# Designing a minibinder against a Malvoideae glutathione S-transferase

The target is a glutathione S-transferase from the plant subfamily Malvoideae; the sequence used may cover just one domain. Its binding site combines helical surfaces, which offer both hydrophobic side chains and lysines, with several neighboring loops.

Target sequence: MSEGEVKVLGTWASPFSTRVRIALHLKSVNYDYLEEKSLESKSELLLDSNPVFKRIPVLIHGDNKPISESLIIVEYIDEVWSSGPSILPCDAYQRADARFWATYVDDKFYPALKRAVVSGSEETKRASMAEVEEGVAMLEKLSKGEAFFGGYNIGYLDIVIGSVFEWIKVIEKCNETQLLSQAETPCLLEWGARFSSHEAVKDVLPGVAKLAGFGLKLKAKI

Starting binder, 86 residues: DDDDEIETFLDYMGFSPEEIEAIMLAMALRKVVKKLGKSSKGLEKVIEALFDGDDDLTLDEAYEVVEETGDPDLIAVLEKHKKKYQ

Co-folded model of the target and the binder:
Amino acid sequence: MSEGEVKVLGTWASPFSTRVRIALHLKSVNYDYLEEKSLESKSELLLDSNPVFKRIPVLIHGDNKPISESLIIVEYIDEVWSSGPSILPCDAYQRADARFWATYVDDKFYPALKRAVVSGSEETKRASMAEVEEGVAMLEKLSKGEAFFGGYNIGYLDIVIGSVFEWIKVIEKCNETQLLSQAETPCLLEWGARFSSHEAVKDVLPGVAKLAGFGLKLKAKI
Amino acid sequence: DDDDEIETFLDYMGFSPEEIEAIMLAMALRKVVKKLGKSSKGLEKVIEALFDGDDDLTLDEAYEVVEETGDPDLIAVLEKHKKKYQ
């Protein structure tokens, strides 16, 4: 079941590709990483493997088993390599709760982060920043009592939040503001340090300096 | 080229090809507006909607607003954009 070669189609800066790579690292799964280049020159492998959305990430397991959508892929990894550390909680309620917060991050929080960088007006930027500030406060409250959102070990929600966490710091640089502080978000700061230094994570994260460099170039053009 | 880097970065952020096309048009239009010091309320609303991904605005509708300005520099932006994304 877990046999066969593993390939990941992704990009180094995509939070969605980052989630897949962290999940594979947590399971100690070897894989070939294939960096997709530009929007204009999507590989034939990508187009054949995800013809519906034509987007990364894609995990290809063995011959002709492509899986798309980052969190679908994370769950596939968790099921296939089930003898490794568990990513999703085994308790049904805790698993539903983790999926709820993942939905919040992907459907509300990360879109607000994107709008805070790319917005057509000062009004839209202010509205997006307010949503980001509320989200940061909410995630701070969610971060309680344990080393990771998944408890003692990195879990599903750590992968989801961690994949977008550097973008909070990118917004701080691009918009010359403060979102994370020891006074207001001590738990997120402490969690962020633990997460980013974790063996499964440290070599996968894009890096705030690199992302901020691109973000500042984008902001100068808006 | 800075435009190629910006497109790649927007893709990294998870913007769709349709969103990227609209954002790049908006950026090019705003650059011309700033350089010329000319704009209209209608054109500014179109530029903002393109950045924000307003579902109520199509690219064809945006093209019409820009063409109605009669400004050759703005129309040149449209022609360049069409060649790149057609």

All structures and changes in binding described here are computational predictions, not observations. Each step mutates the binder and is compared with the parent sequence, the best design up to that point.

## 1. What does T8->E do in helix 1?

Predicted affinity stays about level. The binder's T8 only grazes target S38, and glutamate likewise only brushes target K37 and L39. Neither side chain appears to contribute much, and the parent sequence stays.

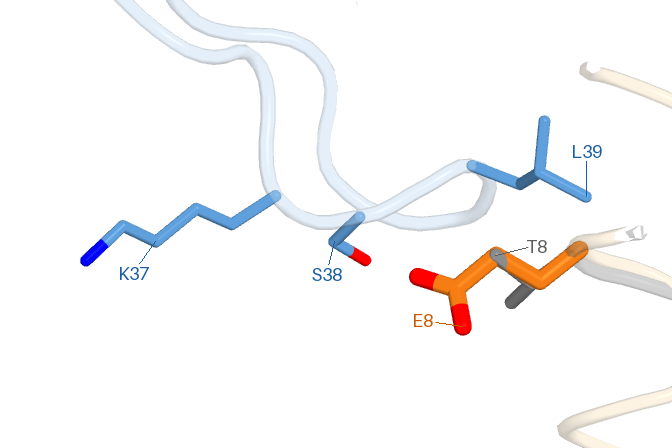
T8->E near target K37, S38 and L39, with the old side chain gray, the new one orange and the target's residues blue. The close-ups each come from a single predicted structure, whose polar contacts are dashed; a bond that most other predictions lack is treated as absent in the text.

## 2. How does I6->Y fare in helix 1?

Computed binding hardly moves. Isoleucine rests against target K217 and L218; tyrosine keeps both and reaches K221, while the binder's D3 loses its salt bridge to that lysine. There seems to be room for a ring but no net reward, so I6 remains.

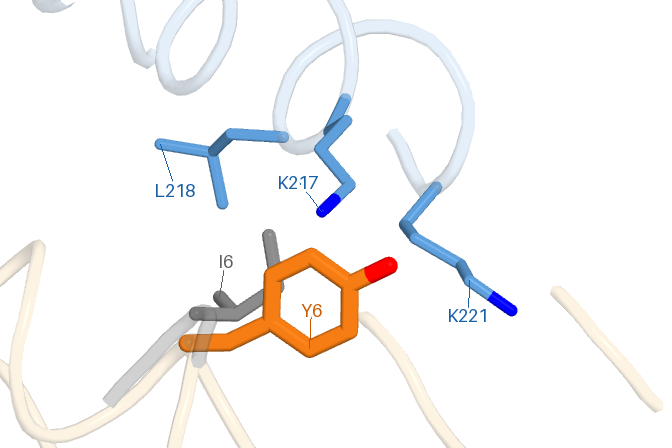
I6->Y with target K217, L218 and K221.

## 3. What follows from M13->Y + I20->W?

The predicted effect is negative, and the pair is dropped. At the end of helix 1, the binder's M13 lies against target K114 and W167. Tyrosine keeps W167 and the backbone hydrogen bond to target Y110, but trades K114 for V117 and G215, hydrogen bonding to the latter's backbone.

Position 20, in helix 2, has no lasting target contact with either side chain. A rigid ring at 13 may fit less well than flexible methionine, though the two mutations cannot be separated.

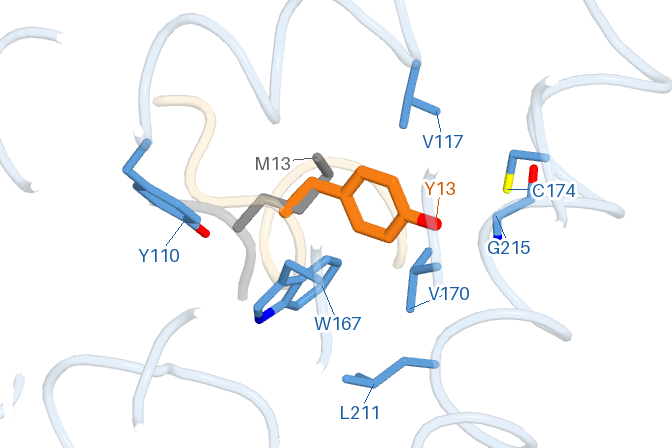
M13->Y among target residues including Y110, V117, W167 and G215.

## 4. What happens with F9->T in helix 1?

Predicted affinity rises, and this variant becomes the parent sequence. Phenylalanine contacts target W167, L211, F214 and L218, whereas threonine touches only F214. Meanwhile the binder's I6 and M13 also settle against F214, and its D2 gains a salt bridge to target K217, although its L10 leaves target L218.

Removing the bulky ring may let the helix seat better as a whole. A residue with many neighbors is not necessarily the best fit.

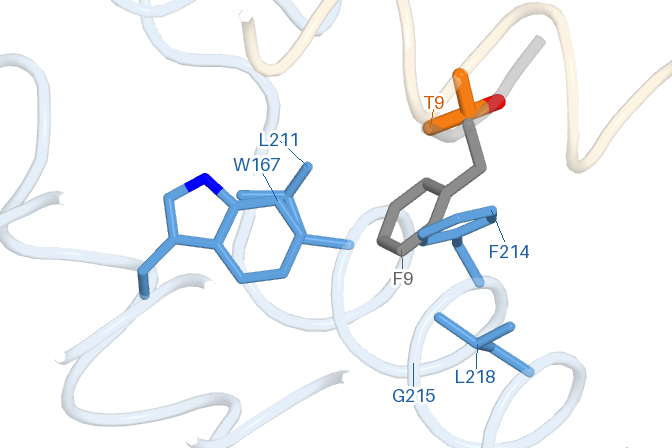
F9->T with target W167, L211, F214, G215 and L218.

## 5. What is the effect of F15->Q, in the loop after helix 1?

Computed binding goes down sharply, so F15 stays. The phenylalanine lies against target K114 and V118, and its backbone hydrogen bonds to target R55. Glutamine loses that bond and scarcely reaches the other two. A polar amide is probably a poor substitute for a ring covering valine and the hydrocarbon stem of lysine.

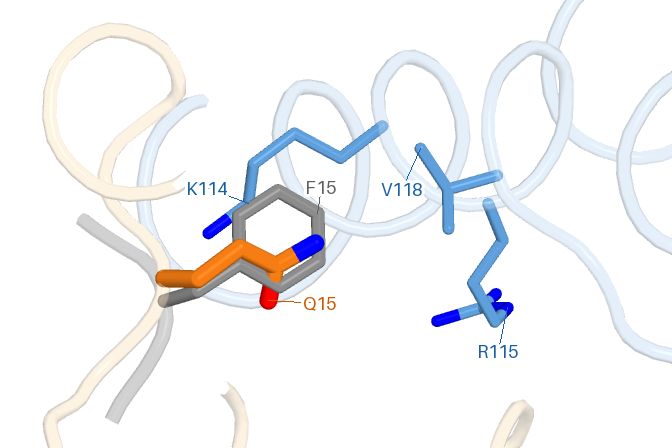
F15->Q with target K114, R115 and V118.

## 6. How does I23->L compare in helix 2?

This mutation is predicted to destabilize the complex and is not kept. Both isomers contact target V118, and elsewhere the binder's D2 replaces its D3 in pairing with target K221. The contacts do not explain the loss; the branching of isoleucine may simply fit better.

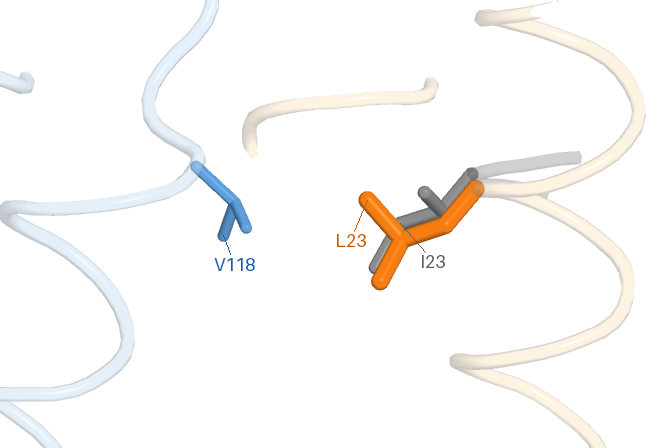
I23->L beside target V118.

## 7. What comes of E5->W + R30->M?

Predicted affinity falls steeply, and the parent sequence stands. In helix 1, tryptophan replaces the binder's E5 salt bridge to target K217 with packing against K217, L218 and K221. In helix 2, the binder's R30 contacts target I222 and hydrogen bonds to its backbone, while methionine hardly reaches it.

The binder's D2 and D3 lose their salt bridges too. Added hydrophobic surface apparently cannot repay these polar losses, but each mutation's share is unknown.

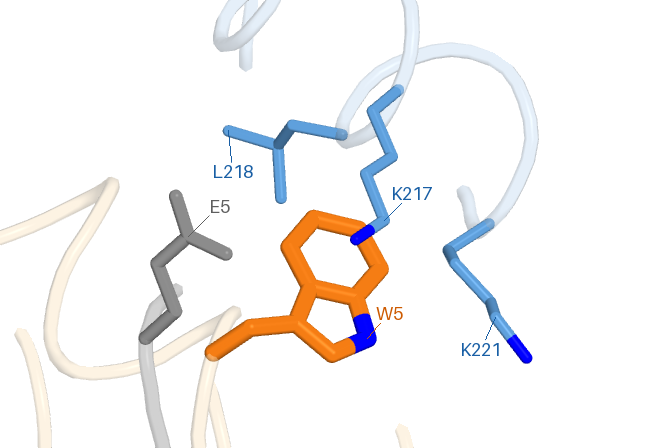
E5->W with target K217, L218 and K221.

## 8. What does E5->S do on its own?

Computed binding goes down, and E5 is retained. Serine still hydrogen bonds to target K217 but cannot form a salt bridge, and the binder's I6 slips off target F214. This suggests that negative charge is useful near the target's lysines.

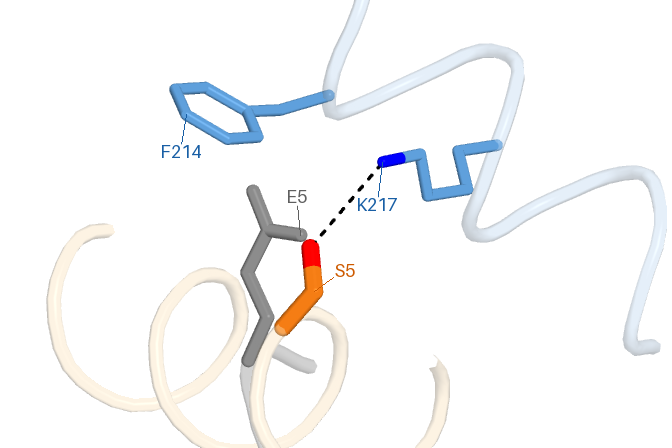
E5->S with target F214 and K217.

## 9. How does E48->R + F51->Q fare in helix 3?

The predicted effect is strongly negative, so neither mutation is kept. The binder's E48 rests on target G120 and S121, which arginine only skims. Its F51 lies against target G120 and I222; glutamine gives up I222, contacts S119, and adds hydrogen bonds to the backbone of V118 and S119.

Such bonds replace ones already made with water, so they may not offset the lost aromatic packing. The arginine could also contribute.

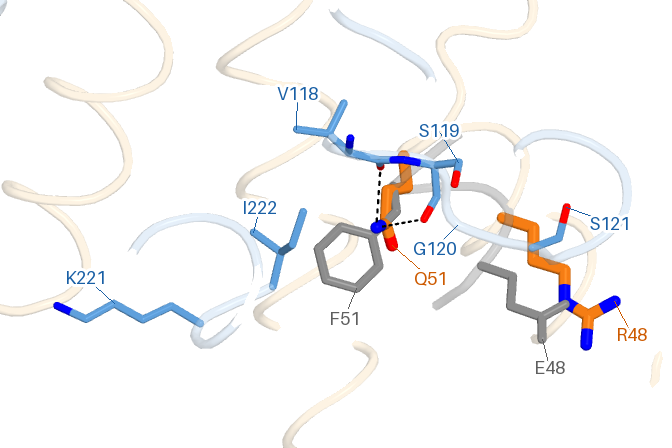
F51->Q and E48->R with target V118, S119, G120, S121, K221 and I222.

## 10. What happens with M27->T in helix 2?

Predicted affinity falls, leaving the parent sequence in place. Methionine lies against target K221, whereas the shorter threonine contacts I222 instead. Helix 1 also rearranges its salt bridges and loses the contact between binder I6 and target F214. A long nonpolar chain probably suits the lysine's stem better.

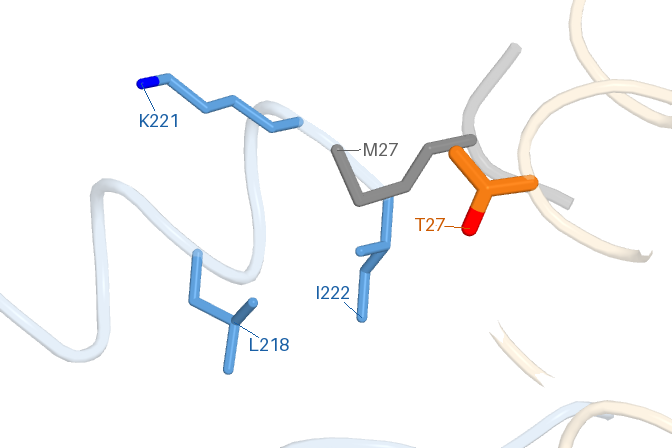
M27->T with target L218, K221 and I222.

## 11. What follows from M13->D + F15->D?

Computed binding drops a long way, and the pair is rejected. No reliable bound arrangement emerges, so the aspartates' contacts are unknown. In the parent sequence, these two binder residues together cover target K114, V118, W167 and F214. Short, charged side chains would plausibly lose that packing and be costly to bury.

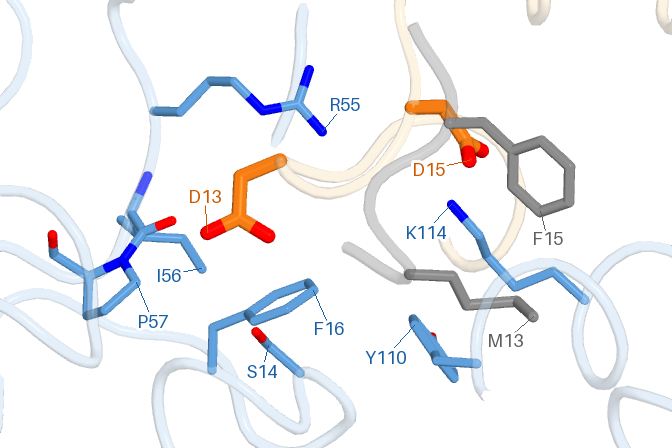
M13->D and F15->D, laid onto the parent's pose, with target residues including F16, R55, Y110 and K114.

## 12. What is the effect of M13->A + E48->A?

The pair is predicted to destabilize the complex and is set aside. Alanine at 13 preserves the backbone hydrogen bond to target Y110 but loses methionine's contacts with K114, W167 and F214. Alanine at 48 keeps target G120 and loses S121. Removing methionine's packing is the likelier cause, though this step does not isolate it.

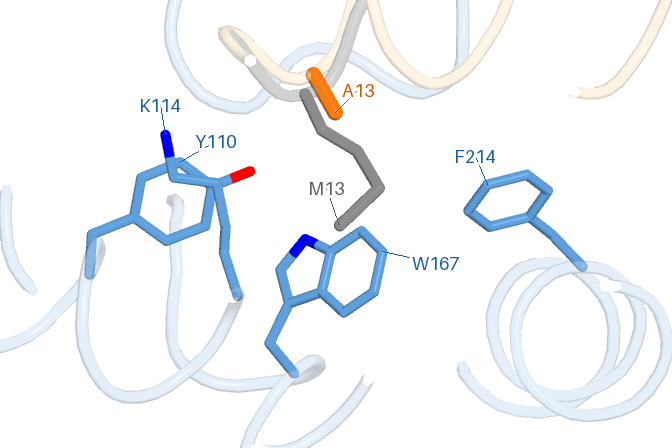
M13->A with target Y110, K114, W167 and F214.

## 13. How does E48->Q compare?

Predicted affinity is essentially unchanged, and E48 stays. Glutamine rests on target G120 and S121 just as glutamate does. Neither loop residue is charged, which may be why removing the binder's charge matters little here.

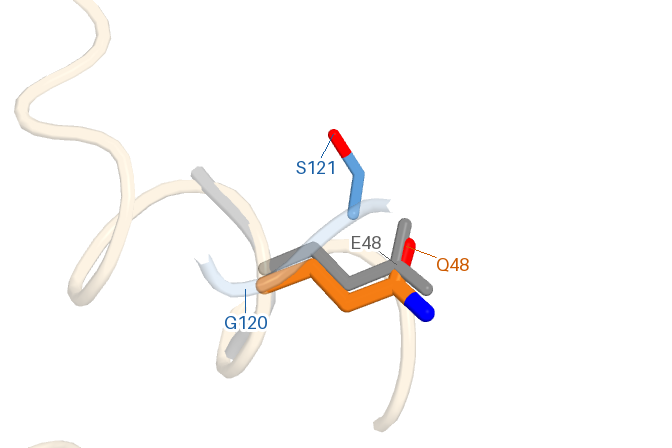
E48->Q beside target G120 and S121.

## 14. What comes of Y12->A + K34->R?

Computed binding goes up, and both mutations join F9->T in the parent sequence. In helix 1, the binder's Y12 touches target T11 and hydrogen bonds to the backbone of target E36. Alanine loses that bond, keeps T11 and its own backbone bond to target S14, and adds packing against target A13 and S14. In helix 2, arginine preserves the binder's K34 hydrogen bond to the backbone of target A220.

Elsewhere, the binder's D4 gains a hydrogen bond to target S38, and its K84 a salt bridge to target E40. The small alanine may allow a closer approach, but neither mutation is tested alone.

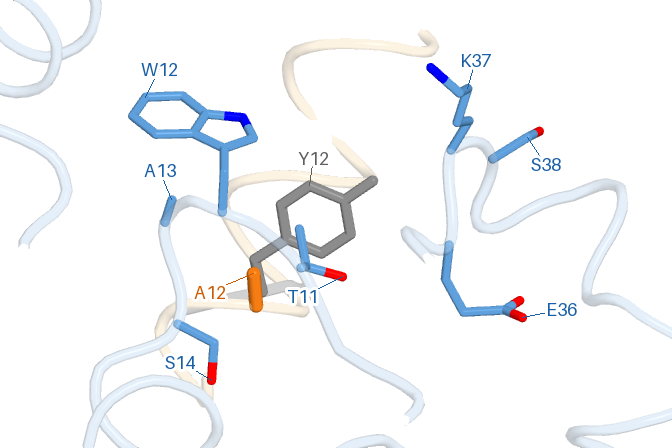
Y12->A among target residues including T11, A13, S14 and E36.

## 15. What does E5->D + G14->N do?

The predicted effect is roughly neutral, so the parent sequence is kept. Aspartate retains the charge at position 5 but barely reaches target K217, losing the salt bridge. In the loop after helix 1, asparagine keeps glycine's backbone hydrogen bond to target K114, touches target F16 and hydrogen bonds to target R55. A gain may cancel a loss, or both changes may be harmless.

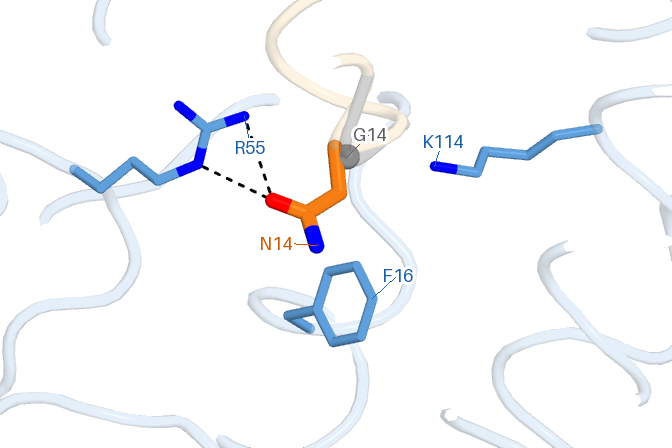
G14->N with target F16, R55 and K114.

## 16. How does E48->K fare?

Computed binding holds about steady, and the mutation is not adopted. Lysine contacts target G120 and S121, as glutamate does. With negative, neutral and positive side chains performing alike, charge seems unimportant here, which points toward F51->Q as the larger problem in step 9.

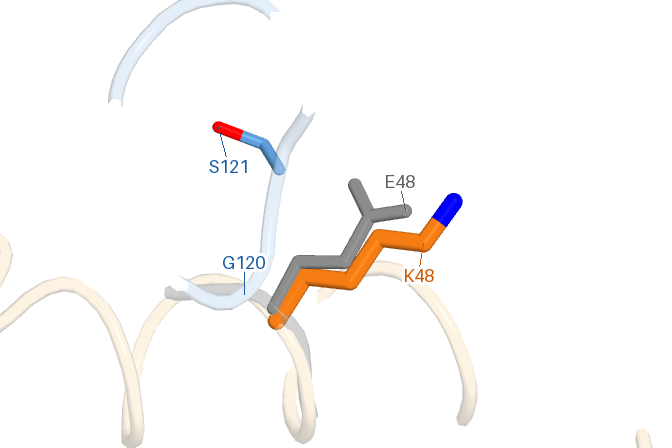
E48->K beside target G120 and S121.

## 17. What happens with G14->T?

Predicted affinity falls, so G14 remains. Threonine keeps the backbone bond to target K114, adds another hydrogen bond to it and touches target F16. However, the binder's D11 loses its backbone bond to target R55, and its A12 leaves target A13. Threonine branches next to the backbone and may strain a turn that glycine and asparagine adopt more easily.

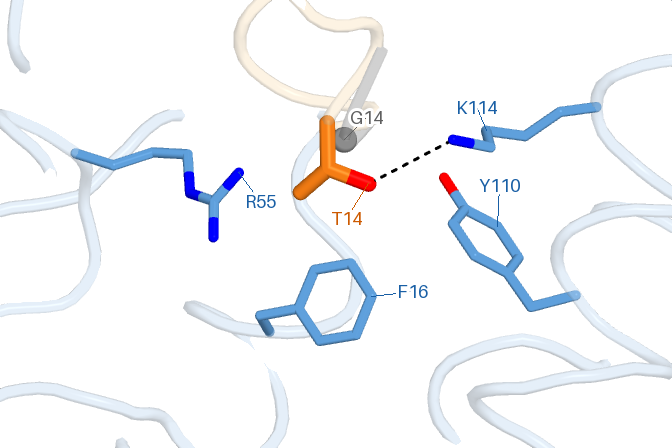
G14->T with target F16, R55, Y110 and K114.

## 18. What follows from I6->W + R34->L?

The predicted effect is negative, and the pair is discarded. Tryptophan adds target L218 to isoleucine's contacts with F214, K217 and K221, but the binder's D2 and E5 lose their salt bridges to those lysines. Leucine cannot make arginine's hydrogen bond to the backbone of target A220 and finds no stable partner. Either polar loss could be responsible.

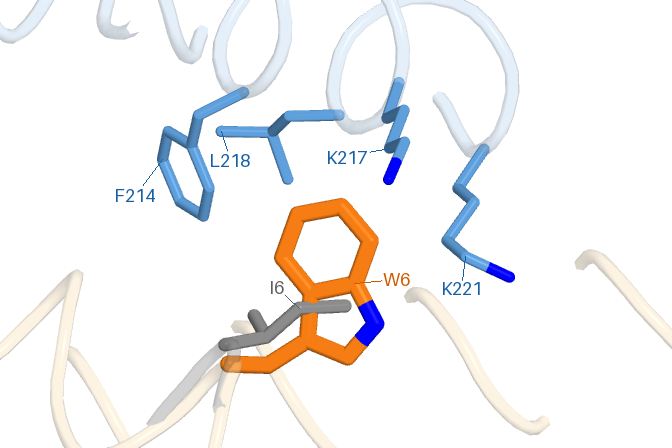
I6->W with target F214, K217, L218 and K221.

## The final design and what this target wants

The best design, from step 14, carries F9->T + Y12->A + K34->R. Its predicted affinity is far above that of the start, and its interface is modelled with confidence.

Final binder: DDDDEIETTLDAMGFSPEEIEAIMLAMALRKVVRKLGKSSKGLEKVIEALFDGDDDLTLDEAYEVVEETGDPDLIAVLEKHKKKYQ

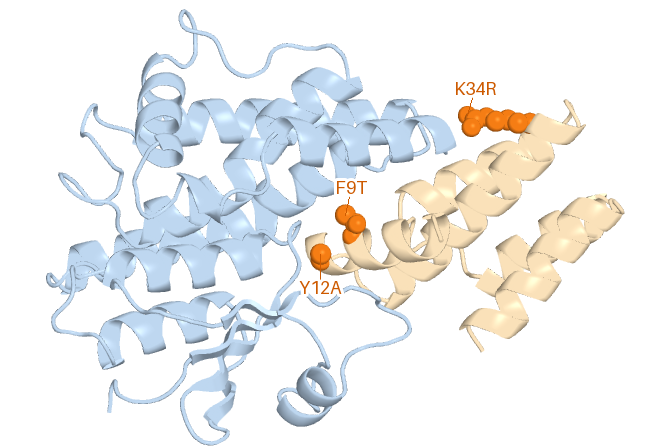
The final complex, with the target pale blue, the binder pale orange and the side chains that differ from the start as orange spheres.

The predictions favor a hydrophobic center: the binder's flexible M13 against target K114, W167 and F214, and its aromatic F15 against K114 and V118. Supporting it are binder I23 on target V118, binder M27 along target K221 and, probably, binder F51 on target G120 and I222. Small residues are favored nearby: threonine at binder position 9 and, on evidence from a paired change, alanine at 12. Glycine suits position 14, where asparagine may also serve.

Around the edge, the predictions favor acidic binder residues, D2 and E5, facing target K217 and K221. The binder's R30 and R34 hydrogen bond to the target backbone at I222 and A220, though neither is tested alone. Binder D52 hydrogen bonds to target G120, S121 and T124 and is never varied. Position 48 accepts either charge, and position 8 tolerates glutamate.

The predictions argue against polar replacements in the hydrophobic center, threonine at 14 or 27, leucine at 23, and large rings that add packing at the expense of salt bridges.